# A nanobody against a mycobacterial deazaflavin-dependent oxidoreductase

The target is a deazaflavin-dependent oxidoreductase of the nitroreductase family, from an unclassified Mycobacterium.

Target sequence: MAGSKYWYTALLRHTGRRSGKSYATPLMAMRVRDGFLIALPYGTNVDWLRNVQVAGRASLQLRGQTYEVADPVIVDPATALPQLSATMRNAIRWLGVKNYLKLRRASTAITSAPGFPFDSA

Starting nanobody, numbered sequentially rather than by an antibody scheme: QVQLQESGGGLVQPGGSLRLSCAASGLTSSIKAMGWFRQAPGKEREFVAMIKLRDGRTDYADSVKGRFTISRDNGKNTVYLQMDSLKPEDTAVYYCAALRLLPPTDGIAGASISWGQGTQVTVSS

Co-folded model of the target and the binder:
């Protein structure tokens, strides 16, 4: 879509806090300078979010690239919106979302397999 | 998903008028607000006007208040931007936007924005 390269369907991979199993949740992620913001229009009591909070980390796949993300923090609009471009800030404010998940992009060594880090040879 | 089709752009002299239309199709029940943004060459896309579909409340950028009017049809899937008293600084590509909320059970959780392809408005003498 023209003019909105920061609004893509992403696949968030997370570990079930009760089951220990891996899950993948499709969601819309907003890329920011040091990570990602995800709007939480249904509040903070959702299973994928609790899994990420318990693990402290997750994997986010976006446009063929995989990012390791960490340090989940729930932030309010006053913290989230200034991190967005003016275009995205003005668009998303109309939805009245009160909570956002901030995920920091973790440093990852480049490996031989696309999308997943391995120990370097 | 939601597809947005803009129309109504063109060339107009200062002081003239244009009416833009945006028709939404696809998963339109997820749309909570529709509106218009514009982008002039070398500038970032900026907010112009927005209407909430449930209650019809509107908002406008200060630069267009009193000159532009956003409205919707009774079917809620088409919005219009009436642009009066046009000025050269209104020259831009105008993009329709649809702000959507998707419940977790629809495959894409959370909030998103859909954009149209854009329609050119040129105001020059």

All structures and effects described here are computed predictions, with no experimental confirmation.

## The binder's loops at target Trp94, Leu95 and Tyr42

The first mutant of the binder is Lys32Ile+Lys52Leu. In the parent, meaning the best design so far, Lys32 of CDR1 rests against target Leu95, and Lys52 of CDR2 against target Trp94. Predicted binding is much lower, and the mutant cannot be placed reliably. The long, flexible lysines may fit this helix better than branched side chains, though neither swap is tested alone.

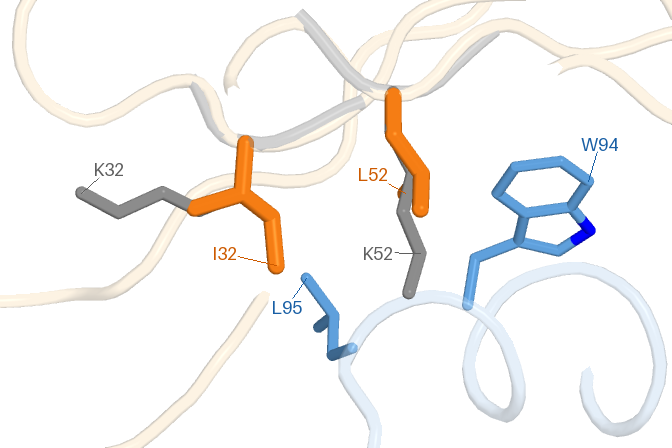
Lys32Ile+Lys52Leu is overlaid on the parent's pose near target Trp94 and Leu95, with old side chains gray, new ones orange and target residues blue. In every panel, a dashed line is a polar contact in that particular model; the text follows the consensus of the predictions, so the two can differ.

Leu101Phe+Pro104Leu alters CDR3, where Leu101 meets target Pro41 and Leu95, and Pro104 lies against target Tyr42. Modelled affinity is lower than the parent's. No dependable pose emerges, so crowding at 101 and a loss of loop stiffness at 104 both remain possible.

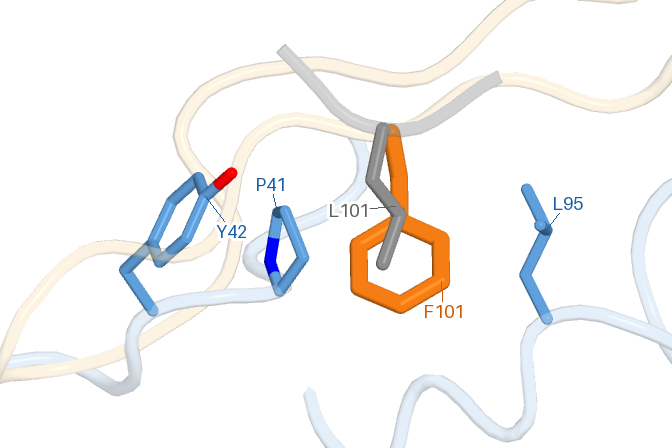
The Leu101Phe swap is overlaid on the parent's pose beside target Pro41, Tyr42 and Leu95.

Pro103Trp replaces a CDR3 residue that only grazes target Tyr42. Predicted affinity holds steady, and the parent is kept. The tryptophan lies against Tyr42 and a backbone hydrogen bond appears, but these gains may merely offset the lost rigidity of proline.

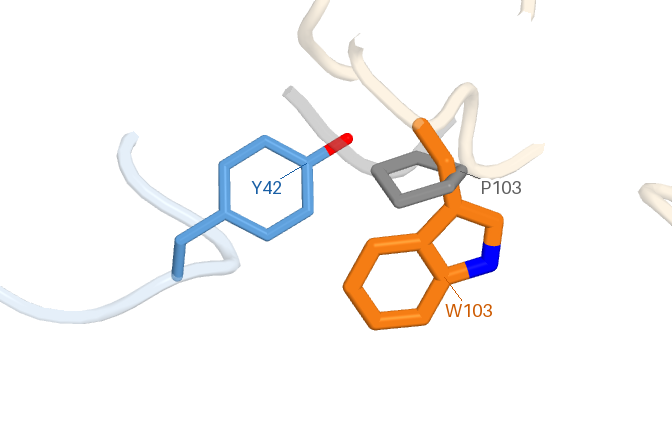
Pro103Trp is shown beside target Tyr42.

## CDR3 along the target's strands and loops

Gly110Arg puts a long, charged side chain where the binder lightly brushes target Pro41 and Tyr42. The modelled interface binds far worse and has no reliable arrangement. There may be little room here, or the loop may need backbone angles that favor glycine.

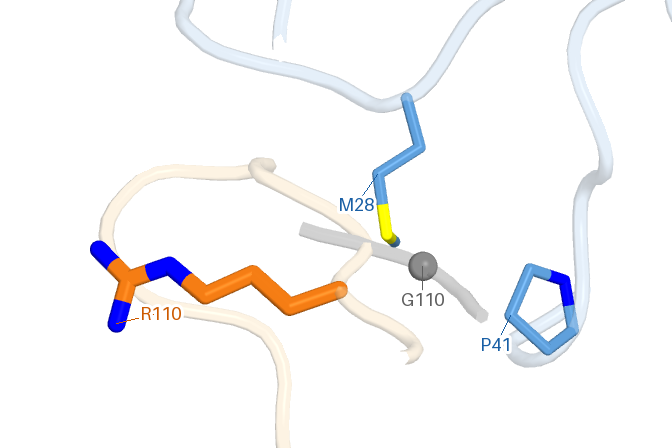
Gly110Arg is shown with target Met28 and Pro41.

Ala111Val enlarges a residue at the fringe of a nonpolar target patch made of Trp7, Met28, Ala39, Pro41, Ile92 and Leu95. Computed binding is steady, so alanine stays. Valine makes closer contact with Ala39, Ile92 and Leu95, suggesting that the patch accepts a little more bulk without rewarding it.

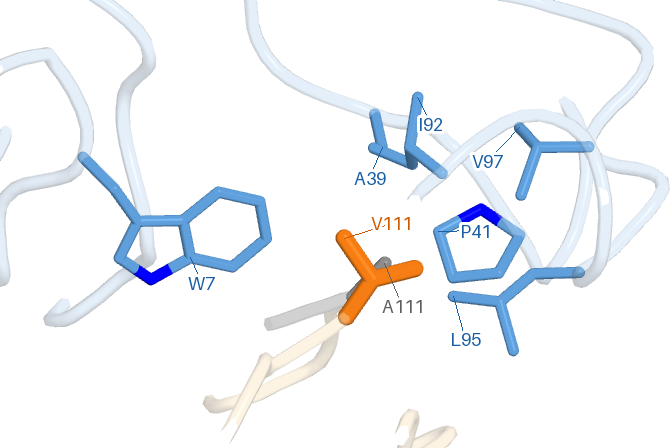
Ala111Val is shown among target Trp7, Ala39, Ile92 and Leu95.

Gly107Ile adds a branched side chain where the binder skims target Pro26. Predicted affinity is similar to the parent's, and the swap is set aside. Isoleucine also only skims Pro26, so it probably buries little extra surface.

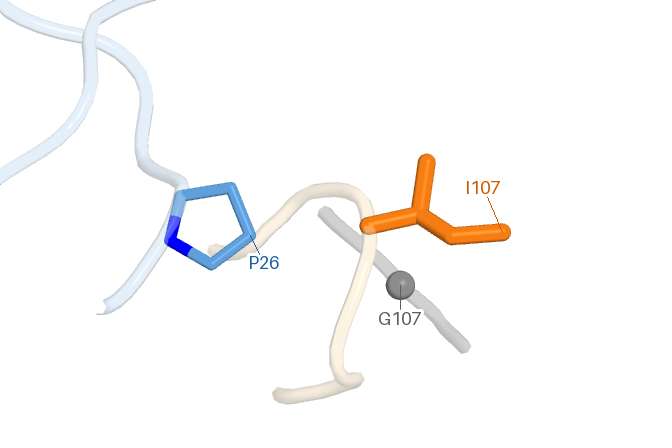
Gly107Ile is shown near target Pro26.

Ala109Met+Gly110Thr changes Ala109, whose backbone hydrogen-bonds to that of target Pro26, and the glycine near target Pro41 and Tyr42. Expected affinity declines sharply, and the pose becomes uncertain. The Gly110Arg result makes the loss of glycine a plausible cause, but methionine may also contribute.

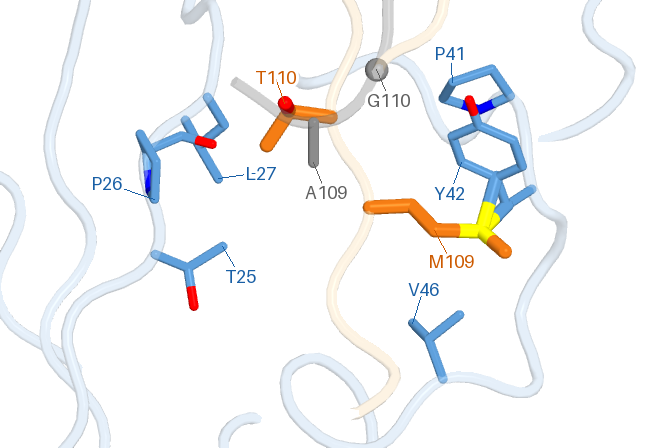
Ala109Met+Gly110Thr is shown with target Pro26, Leu27, Pro41 and Tyr42.

Ile108Phe replaces a side chain nestled against target Thr9, Leu27 and Met28. The interface is predicted to bind no differently, and the parent stands. The ring sits on target Pro26 and Leu27, apparently trading one set of nonpolar contacts for a comparable one.

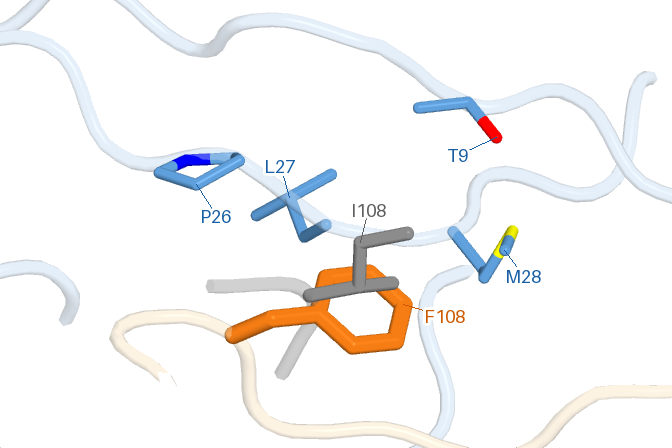
Ile108Phe is shown with target Thr9, Pro26, Leu27 and Met28.

## The ends of CDR3 and the target helix

Leu101Phe now comes alone, replacing the leucine that touches target Pro41 and Leu95. Predicted binding is lower, with no trustworthy pose. This swap is thus unfavorable even without Pro104Leu, perhaps because a broad, rigid ring fits poorly in the space that leucine occupies.

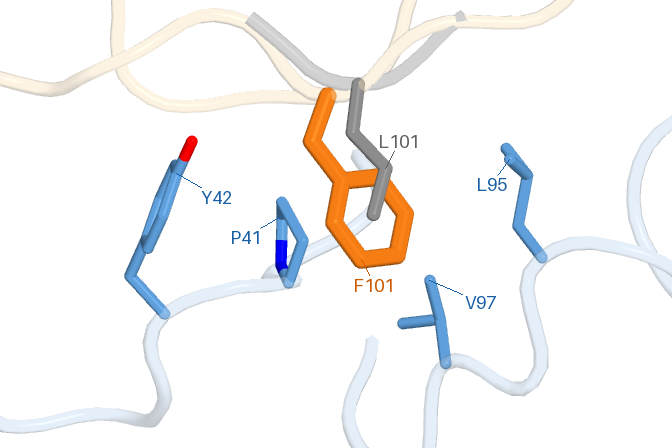
Leu101Phe is shown with target Pro41, Tyr42, Leu95 and Val97.

Leu99Arg puts a positive charge near the start of CDR3, where leucine leans on Ala91 and Leu95 of the target helix. Modelled affinity is far below the parent's, and the binder's placement is unresolved. Arginine may be too long for the site, or be repelled by target Arg93 on the same helix.

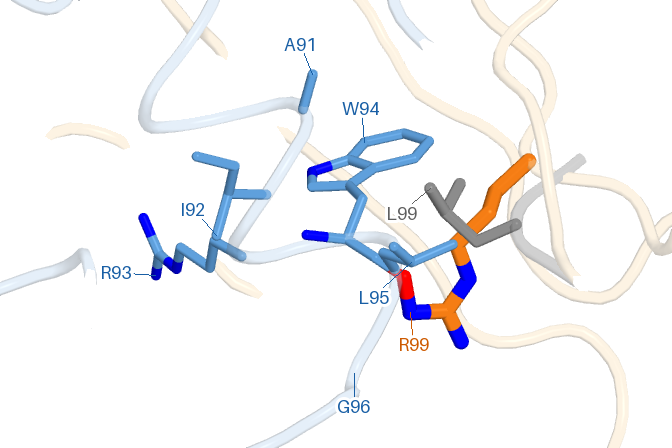
Leu99Arg is shown beside the target stretch from Ala91 to Gly96.

Ala111Val+Ile113Val enlarges the alanine at the nonpolar patch and shortens an isoleucine that rests on target Trp7. Predicted affinity declines, leaving no clear pose to inspect. Since Ala111Val alone is neutral, the cost probably comes from trimming Ile113 or from combining the two valines.

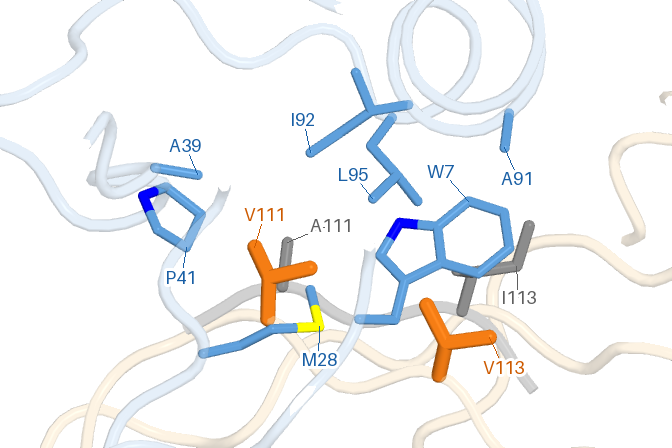
Ala111Val+Ile113Val is shown with target Trp7, Met28, Ala91, Ile92 and Leu95.

Leu99Asp puts a negative charge in place of the leucine on target Ala91 and Leu95. The modelled interface binds better, and this mutant becomes the parent. Aspartate keeps the Leu95 contact and gives up Ala91, while binder Ile113 gains contact with target Ile92 and binder Trp115 with target Ala91. The shorter side chain may let the binder settle differently against the helix. A preference for negative charge would also fit the arginine result, although Asp99 forms no salt bridge in the model.

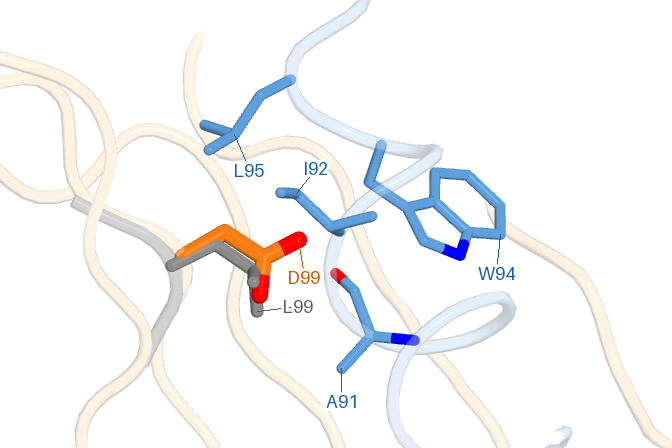
Leu99Asp is shown with target Ala91, Ile92, Trp94 and Leu95.

## The middle of CDR3, between target Tyr42 and Pro26

Pro103Gly, made in the Asp99 parent, removes the ring that grazes target Tyr42. Computed binding is much lower, and no convincing pose is found. With so little direct contact to lose, added flexibility in the loop is a likely cause.

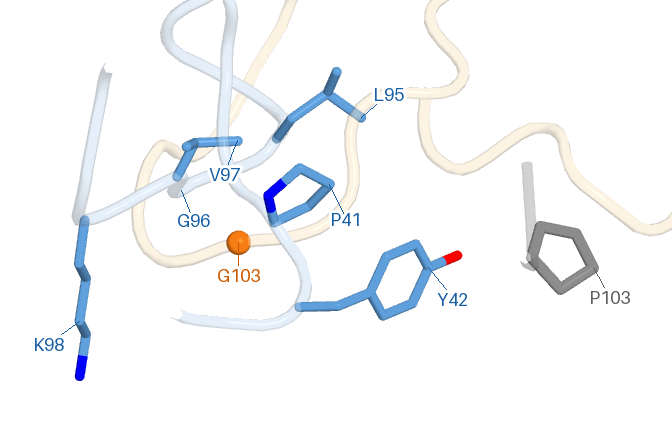
Pro103Gly is overlaid on the parent's pose near target Pro41, Tyr42 and Leu95 to Lys98.

Pro103Ser puts a small polar residue at the same spot beside target Tyr42. Predicted affinity is far lower than the parent's, again without a reliable pose. Serine and glycine may both loosen the loop while offering none of the packing that tryptophan supplies in the earlier parent.

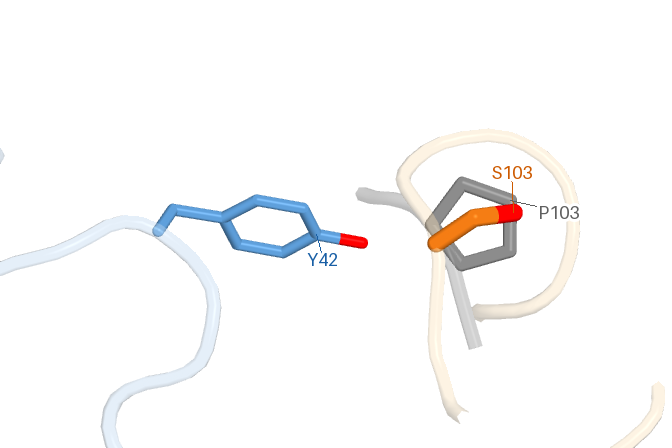
Pro103Ser is shown beside target Tyr42.

Ala111Arg replaces the alanine that now lightly touches target Trp7, Met28, Ala39, Pro41, Leu95 and Val97. Expected affinity declines steeply, and the complex is poorly defined. A nonpolar patch that tolerates valine probably cannot house a long side chain whose charge needs water or a polar partner.

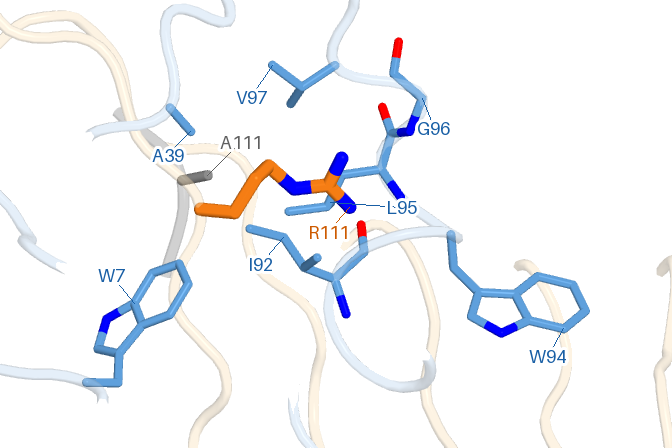
Ala111Arg is overlaid on the parent's pose among target Trp7, Ala39, Ile92, Leu95 and Val97.

Ala109Tyr places an aromatic ring at a position that, in this parent, only brushes target Pro26, Leu27 and Met28. The interface is predicted to bind better, and the swap is carried forward. Tyr109 makes backbone-to-backbone hydrogen bonds with target Pro26 and Met28, and fits against target Leu27, Leu40, Pro41, Tyr42 and Trp48. The ring seems to fill a hydrophobic hollow and steady the binder's backbone along the target strand. The contacts that binder Ile113 and Trp115 gain with Leu99Asp disappear, apparently an affordable loss.

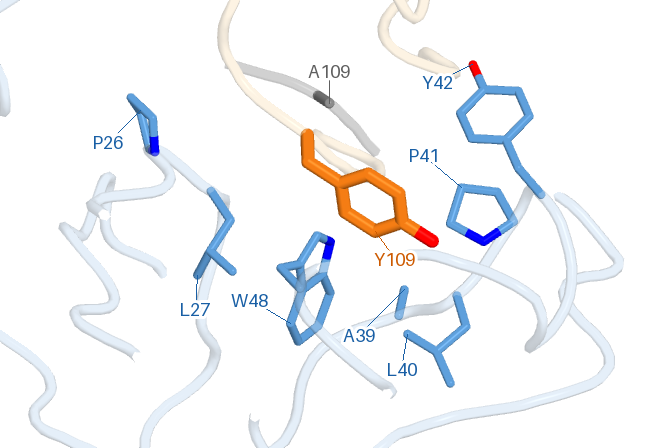
Ala109Tyr is shown with target Pro26, Leu27, Leu40, Pro41, Tyr42 and Trp48.

Arg57Ser+Tyr109Gly shortens a CDR2 residue that scarcely reaches target Trp94, and removes the ring lying among target Leu27, Tyr42 and Trp48. Predicted binding is lower, so the parent stays. Gly109 lacks the backbone hydrogen bonds and only grazes target Tyr42. Binder Ile108 also loses target Leu27 and Met28, although binder Trp115 regains target Ala91. This suggests that the tyrosine holds its neighbor in place, but an effect of Arg57Ser cannot be excluded.

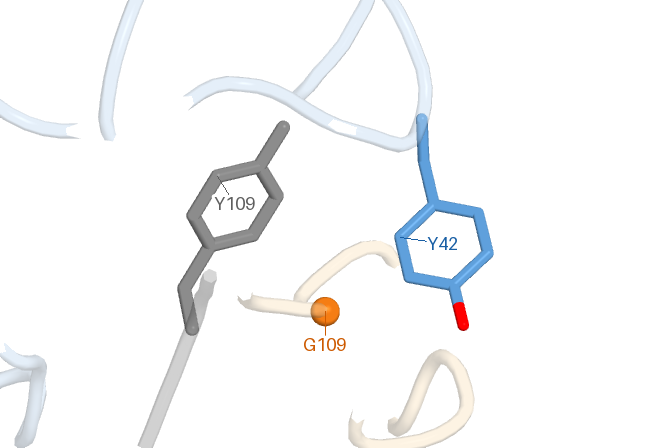
Tyr109Gly is shown near target Tyr42, with the parent overlaid on the mutant's pose.

Asp106Glu+Ile108Val lengthens an acidic residue with no lasting target contact and trims the isoleucine now lying on target Pro26, Leu27 and Met28. Modelled affinity is higher than the parent's, and both swaps are kept. Val108 touches the same residues, and Glu106 still has no steady partner on the target. The contacts do not explain the gain, and neither swap can be credited alone.

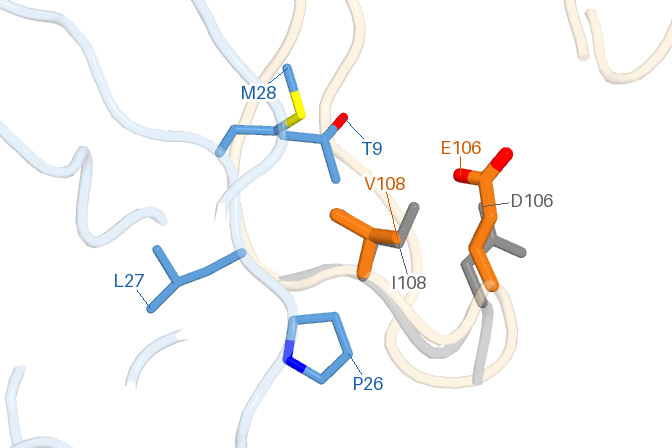
Asp106Glu+Ile108Val is shown with target Thr9, Pro26, Leu27 and Met28.

## The whole interface

The best design overall is Leu99Asp+Asp106Glu+Ile108Val+Ala109Tyr. It is predicted to bind far better than the starting nanobody, and its interface is modelled with confidence.

Final sequence: QVQLQESGGGLVQPGGSLRLSCAASGLTSSIKAMGWFRQAPGKEREFVAMIKLRDGRTDYADSVKGRFTISRDNGKNTVYLQMDSLKPEDTAVYYCAADRLLPPTEGVYGASISWGQGTQVTVSS

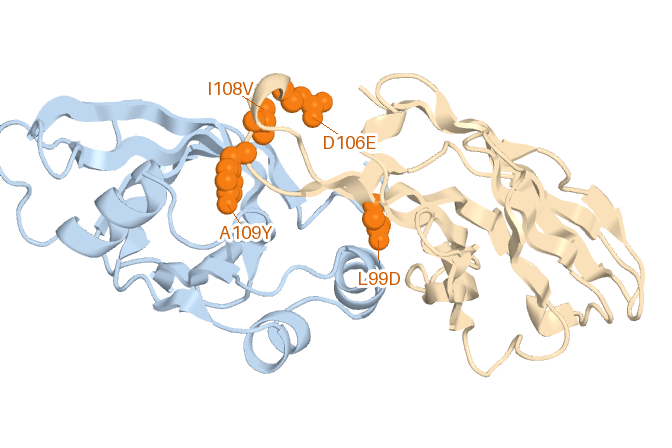
The final complex is shown with the target pale blue, the binder pale orange and the side chains that differ from the start as orange spheres.

The predictions favor a binder that holds two neighboring surfaces. On the target helix, binder Phe37, Arg45 and Phe47 cover Thr87, Asn90 and Ala91. Binder Met50, Lys52 and Asp59 surround target Trp94, with Asp59 also forming a salt bridge to target Arg93, while binder Lys32, Asp99 and Leu101 meet target Leu95. Most of these binder positions are never varied, so their importance is inferred from the structure. Among those tested, aspartate is preferred at 99, leucine at 101, and the lysine pair at 32 and 52.

On the target strand from Pro26 to Met28 and the loop around Tyr42, the predictions favor tyrosine at binder position 109, which combines aromatic packing with backbone pairing. Beside it belongs a nonpolar residue at 108, with valine favored in company with Glu106. The rest of CDR3 appears well served by proline at 103, glycine at 110, a small nonpolar residue at 111 and isoleucine at 113, the last two facing target Trp7.

The predictions argue against arginine at binder positions 99, 110 or 111, phenylalanine at 101, and glycine or serine at 103. Extra nonpolar bulk at 103, 107, 108 or 111 brings no computed gain, even where it adds contacts.